Engineer: The target is 5-formyltetrahydrofolate cyclo-ligase from a Halanaerobiaceae bacterium.

Target sequence: MSTKELLRNKYLDIRAGFSTEKIVEISREIKDHFFKLGIVEKSQNFLLYHSFGKEIITHELIEGLYEREKDVYLPYVVKEEKALKISKLGKDDPMVAGVFGIKEPLKKEDIPANRMDIIVVPGLLFDKNGYRIGYGGGYYDRLLKRIEDRIITIGLCFEDFLQESLPVEEYDIPVKIIISEKRVLYVGGGEY

Starting minibinder: SVEEIFQRLRELIERIKNGDHSAVAEFVDLIDENMPSFNDEQQAEAYRYLGQAYFYYLEAEPR

Predicted starting complex, target first:
Amino acid sequence: MSTKELLRNKYLDIRAGFSTEKIVEISREIKDHFFKLGIVEKSQNFLLYHSFGKEIITHELIEGLYEREKDVYLPYVVKEEKALKISKLGKDDPMVAGVFGIKEPLKKEDIPANRMDIIVVPGLLFDKNGYRIGYGGGYYDRLLKRIEDRIITIGLCFEDFLQESLPVEEYDIPVKIIISEKRVLYVGGGEY
Amino acid sequence: SVEEIFQRLRELIERIKNGDHSAVAEFVDLIDENMPSFNDEQQAEAYRYLGQAYFYYLEAEPR
Repeated sequence: MSTKELLRNKYLDIRAGFSTEKIVEISREIKDHFFKLGIVEKSQNFLLYHSFGKEIITHELIEGLYEREKDVYLPYVVKEEKALKISKLGKDDPMVAGVFGIKEPLKKEDIPANRMDIIVVPGLLFDKNGYRIGYGGGYYDRLLKRIEDRIITIGLCFEDFLQESLPVEEYDIPVKIIISEKRVLYVGGGEY
Repeated sequence: SVEEIFQRLRELIERIKNGDHSAVAEFVDLIDENMPSFNDEQQAEAYRYLGQAYFYYLEAEPR
């Protein structure tokens, strides 16, 4: 069993013990940090995952982006291509339950990742260098490898799940910003 | 019983791990159907299984 697999199993177990109330409270604090960022105010095109289970909740982030007249995009997995593809989601656009009941857009598009200004990247663990342990398959790493440097990538993380360092593999791509309930961490210095 | 439910969930996780993605729908239905009746410890176990099943699904090759 790899070091990443051991860490993943450990922290999935810890997270599974969090109450719904704790996750909601933390998610709202992260939402508050997110919308205070100047780069969020200045940006128009946002790719966000639609959270499920005990993940940090993104539903209110998505609603907040609609309230601010921003364009929201969701990913969906195309397993045959080992790829994430991107569809625009309007406020009233229909979604369907995909694999594991994860909501995805009914209308399947293939919008280029380089159209995004900000990408919110899911992960279980993050480290202070912007690396993450996610949910496997390398889907986000493949997406992030092909985006332009101007695109801001943001990880959402429980503060208790923020590590000093994680095992890093050759193809792992770090995010640029990590937001926890307690703070915003700019990876590599400098604000955007 | 609760133990029978968790035994079935473990069986479905093993099928998903081995690339049998037809097991995913049954796994999700069993979780959704039973989650409201679980106590806190059982819900935590169910969410841990959910995370494991999702990881295995993304890693496994389809059959």

Analyst: Every structure and every verdict on binding here comes from prediction, not measurement.

Engineer: What does isoleucine in place of Leu58 do in the binder's third helix?

Analyst: It is expected to hurt. Leu58 rests against the target's Tyr135, Gly136 and Tyr139, whereas the variant cannot be placed reliably. Branching next to the backbone may fit this spot poorly. The starting design remains the template.

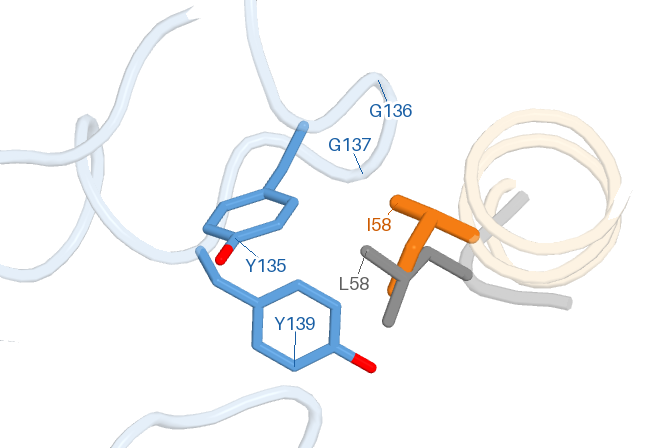
Isoleucine in place of Leu58, with the old side chain gray, the new one orange, and target residues Tyr135, Gly136, Gly137 and Tyr139 blue. These views use one predicted model apiece and draw its polar contacts as dashes; the text goes by what most predictions agree on, which may be fewer bonds.

Engineer: And tyrosine in place of Val24, in the second helix?

Analyst: That variant is predicted to bind far more weakly. Val24 touches the target's Phe100, and with tyrosine no dependable binding arrangement emerges. Possibly the large ring lacks room there.

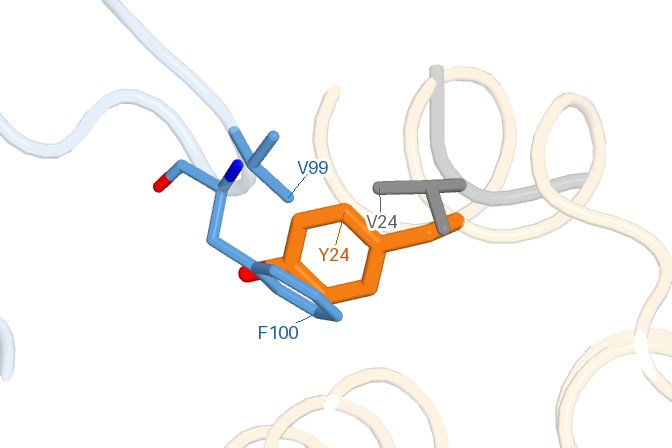
Tyrosine in place of Val24, overlaid on the template's pose, with target Val99 and Phe100.

Engineer: What about methionine in place of Arg48, histidine in place of Tyr54 and tyrosine in place of Phe55, all in the third helix?

Analyst: The prediction is essentially unchanged, so the template stays. Met48 still touches the target's Asp13 but cannot form arginine's salt bridge, and His54 loses the target's Tyr135. Meanwhile, Tyr55 adds a hydrogen bond to target Arg8, and Leu58 reaches target Val77. These gains and losses may cancel.

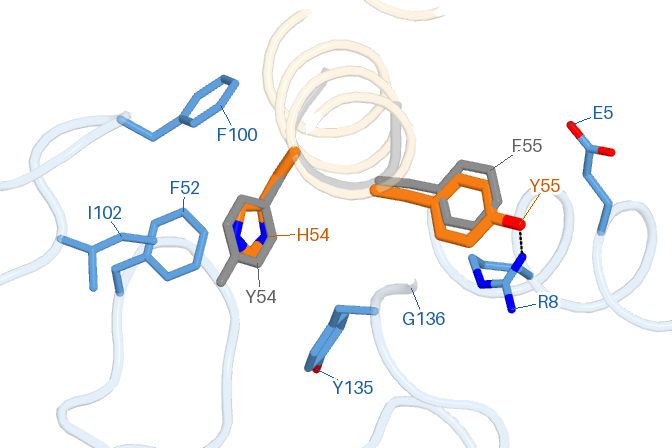
Histidine in place of Tyr54 and tyrosine in place of Phe55, with target residues including Arg8, Phe52, Phe100 and Tyr135.

Engineer: How does valine in place of Phe55 fare alone?

Analyst: It comes out ahead in the prediction and becomes the template. Valine keeps the target's Arg8 and Tyr135, though it and Leu58 both lose target Gly136. The binder's Glu59 trades a hydrogen bond to the backbone of target Gly137 for a salt bridge with Arg8, despite nearing the target's like-charged Glu5. The smaller side chain may make room for that pairing.

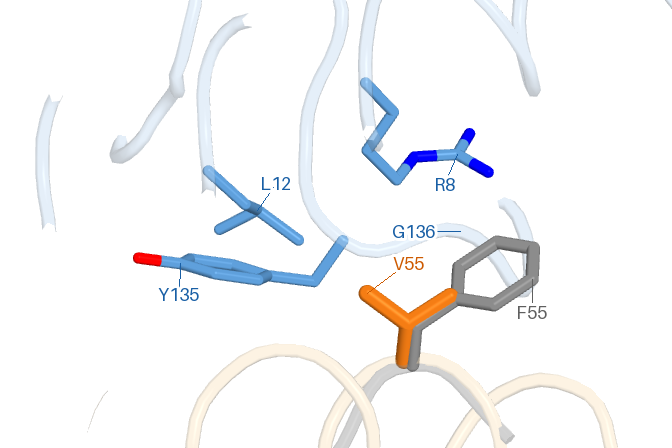
Valine in place of Phe55, with target Arg8, Leu12, Tyr135 and Gly136.

Engineer: What follows from leucine in place of Phe27, in the second helix?

Analyst: The modelled interface deteriorates, so Phe27 stays. Its ring lies against the target's Phe100, which leucine only grazes, and the binder's Tyr47 also loses target Gly53. An aromatic ring probably supplies reach and surface that leucine lacks.

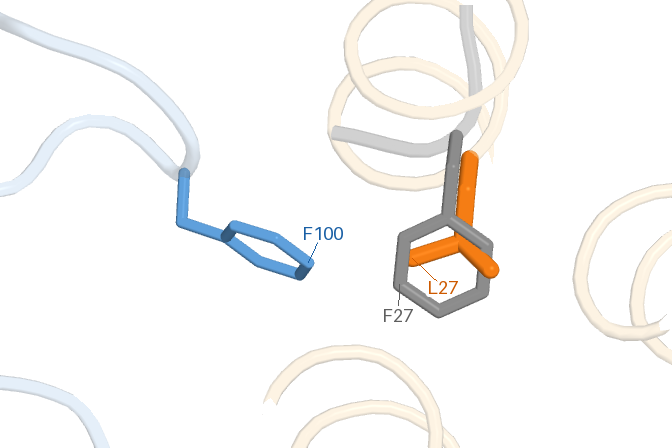
Leucine in place of Phe27, with target Phe100.

Engineer: Suppose we put alanine in place of Asp29 in the second helix, glutamine in place of Ala44 in the third, and serine in place of Ala60 in the following loop?

Analyst: Together they are predicted to stabilize the complex, and all enter the template. Gln44 settles against the target's Ala16 and Gly17, which alanine hardly reaches. Ser60 keeps the backbone hydrogen bond to target Lys79, and position 29 has no lasting target contact either way. Glutamine's reach is a plausible cause, but no substitution is isolated.

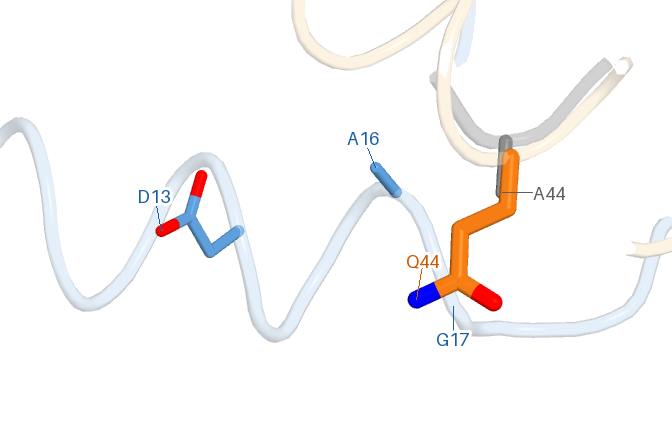
Glutamine in place of Ala44, with target Asp13, Ala16 and Gly17.

Engineer: And phenylalanine in place of Leu58?

Analyst: This variant comes out behind in the prediction and is set aside. The ring keeps the target's Tyr139 but exchanges Tyr135 for Val77, while the binder's Phe27 loses target Phe100. The extra bulk may shift the binder enough to disturb packing elsewhere.

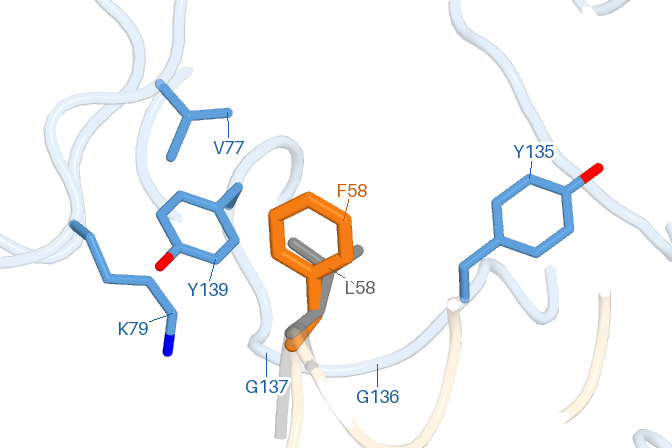
Phenylalanine in place of Leu58, with target residues including Val77, Tyr135 and Tyr139.

Engineer: What happens with arginine in place of Tyr54?

Analyst: Predicted binding holds about level, and the template keeps tyrosine. Arginine retains the target's Phe52, Phe100 and Tyr135, loses Ile102, and forms a salt bridge with the target's Glu55. Its long side chain seems to replace much of the ring's packing, with the charge pair perhaps covering the rest.

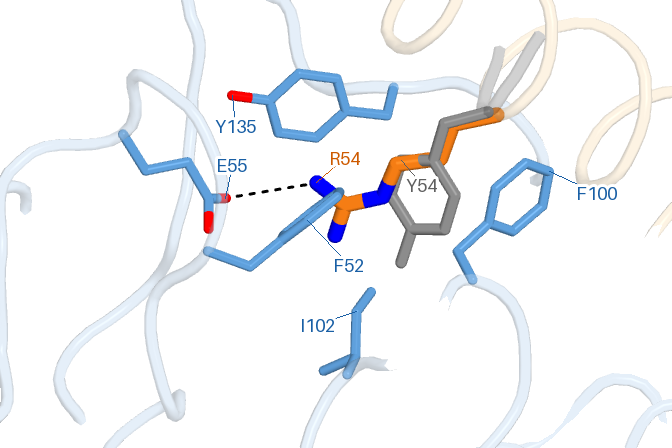
Arginine in place of Tyr54, with target Phe52, Glu55, Phe100, Ile102 and Tyr135.

Engineer: How about aspartate in place of His21, in the second helix?

Analyst: The variant is predicted to bind more tightly and takes over as the template. Histidine only brushes the target's Lys79, whereas aspartate lies against it and forms a salt bridge, the likely source of the gain. The binder's Ser60 now hydrogen-bonds to Lys79 through its side chain instead of its backbone, and Leu58 trades target Tyr135 for Val77.

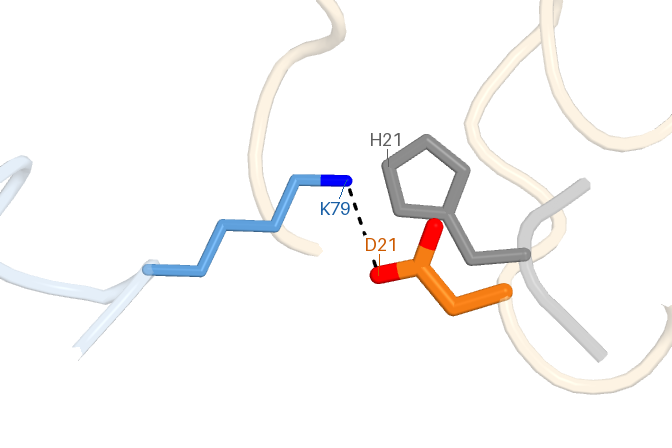
Aspartate in place of His21, with target Lys79.

Engineer: What of leucine in place of Gln44, phenylalanine in place of Leu58 and glutamate in place of Ser60?

Analyst: That combination is predicted to destabilize the complex severely, and none of it is kept. In the template, Gln44 meets target Ala16 and Gly17, Leu58 meets target Val77 and Tyr139, and Ser60 bonds to target Lys79. The variant's placement is too uncertain for its contacts to explain the drop. Phe58 is unfavorable alone and may contribute.

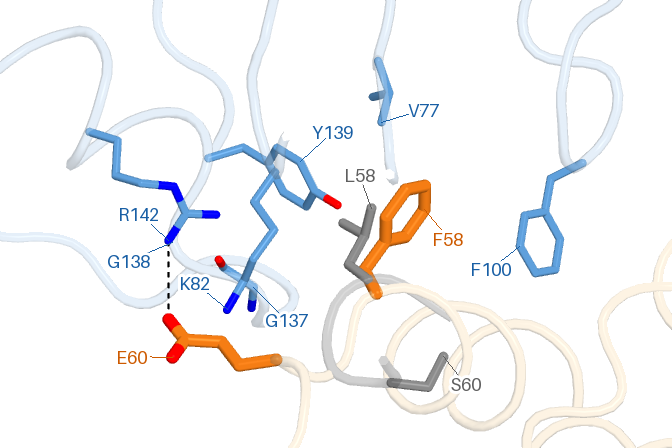
Phenylalanine in place of Leu58 and glutamate in place of Ser60, with target residues including Val77, Lys82, Tyr139 and Arg142.

Engineer: And alanine in place of Gly51 in the third helix, with histidine in place of Tyr54 and aspartate in place of Ser60?

Analyst: The modelled interface deteriorates sharply, so the template stands. Ala51 presses on the target's Leu12, which glycine scarcely meets, and His54 keeps tyrosine's partners. Asp60 gives up the hydrogen bond to target Lys79 and touches Lys82 instead. The binder's Pro62 also loses Lys79, and Leu58 loses target Val77. Disruption around the loop could be responsible, though crowding at position 51 or an effect of histidine cannot be excluded.

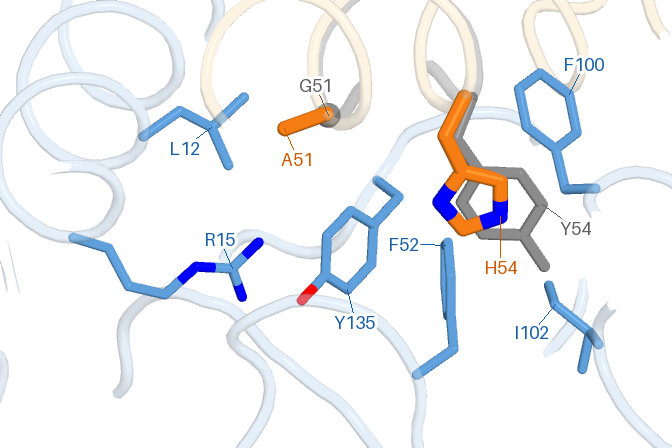
Histidine in place of Tyr54 and alanine in place of Gly51, with target residues including Leu12, Phe52, Phe100 and Tyr135.

Engineer: What does tryptophan in place of Phe27 do?

Analyst: It makes little difference to the prediction, and Phe27 remains. Either ring lies against the target's Phe100. Taken with the leucine variant, this suggests that a broad aromatic face matters more than the particular ring.

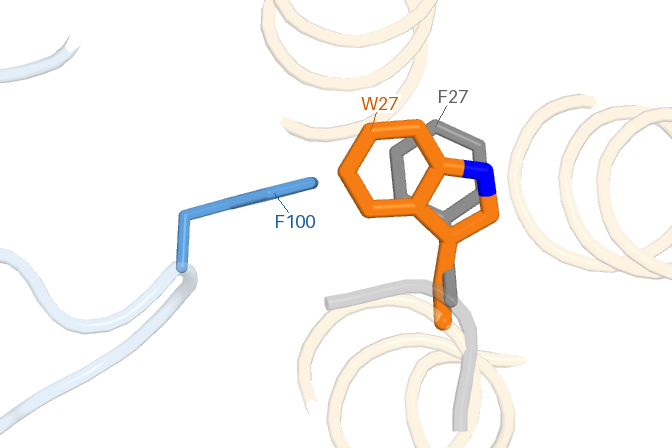
Tryptophan in place of Phe27, with target Phe100.

Engineer: And phenylalanine in place of Arg48?

Analyst: This substitution is expected to help, and it joins the template. The salt bridge with the target's Asp13 disappears, but the ring spreads across Asn9, Leu12 and Asp13 on that helix. The binder's Gln44 gains a hydrogen bond to Asp13, and Leu58 regains target Tyr135. Broader nonpolar packing apparently outweighs the charge pair, perhaps because Asp13 still has a polar partner.

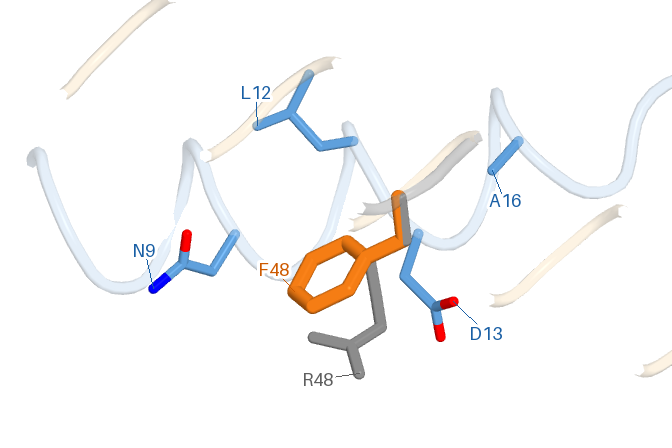
Phenylalanine in place of Arg48, with target Asn9, Leu12, Asp13 and Ala16.

Engineer: How does leucine in place of Phe48 compare?

Analyst: The two are roughly tied in the prediction, so phenylalanine stays. Leucine loses the target's Asn9 but keeps Leu12 and Asp13. Reaching Leu12 may be what counts, a contact that both arginine and the earlier methionine lack.

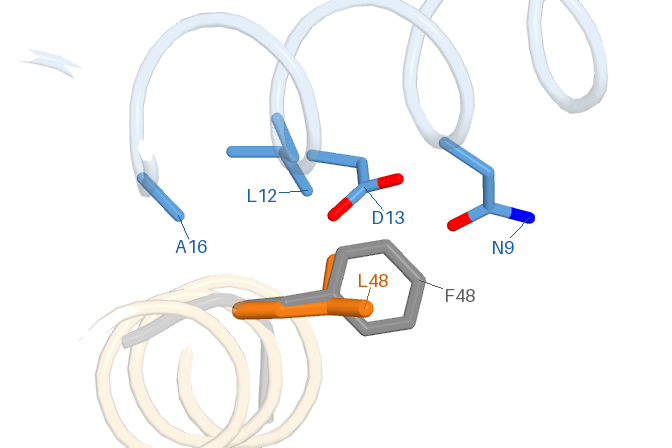
Leucine in place of Phe48, with target Asn9, Leu12, Asp13 and Ala16.

Engineer: What about threonine in place of Val55?

Analyst: Expected binding is much the same, and valine is retained. Similar in shape, threonine keeps the target's Arg8 and Tyr135 and adds a hydrogen bond to the Tyr135 backbone. The binder's Leu58 loses Tyr135, which may offset that bond.

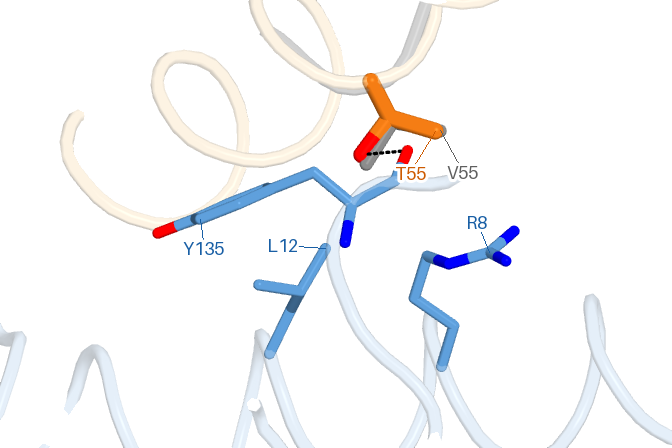
Threonine in place of Val55, with target Arg8, Leu12 and Tyr135.

Engineer: Which design is best overall?

Analyst: The template carrying Asp21, Ala29, Gln44, Phe48, Val55 and Ser60. It has a confidently modelled interface and is predicted to bind far more tightly than the starting design.

Its sequence: SVEEIFQRLRELIERIKNGDDSAVAEFVALIDENMPSFNDEQQQEAYFYLGQAYVYYLESEPR

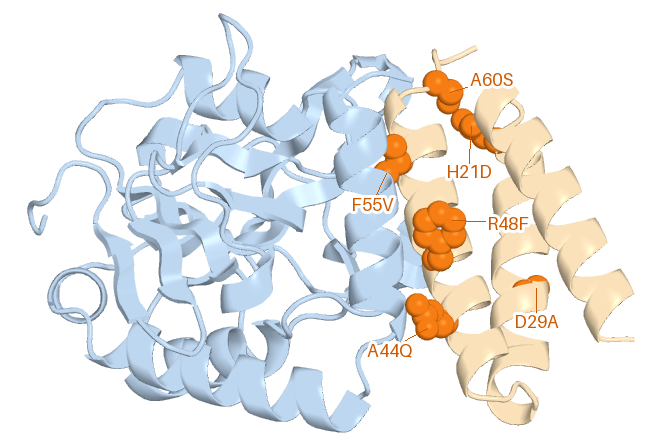
The whole final complex, with the target pale blue, the binder pale orange and the side chains that differ from the start as orange spheres.

Engineer: What does this target want from a binder?

Analyst: The predictions favor nonpolar packing around the target's Phe100, Phe52 and Tyr135. On the binder, that means a compact Val24, an aromatic ring at 27 and leucine at 58, supported by Val28, Leu50, Ala53 and Tyr57. Position 54 accepts tyrosine or arginine, and 55 does best with a small side chain such as valine or threonine.

Along the target helix bearing Leu12 and Asp13, they favor phenylalanine or leucine at binder position 48, probably aided by Gln44. The target's Lys79 is well served by aspartate at 21 and, less certainly, serine at 60, while its Arg8 pairs with the binder's Glu59.

They argue against tyrosine at 24, leucine at 27, and isoleucine or phenylalanine at 58. Acidic residues at 60 are also suspect, although they appear only alongside other substitutions.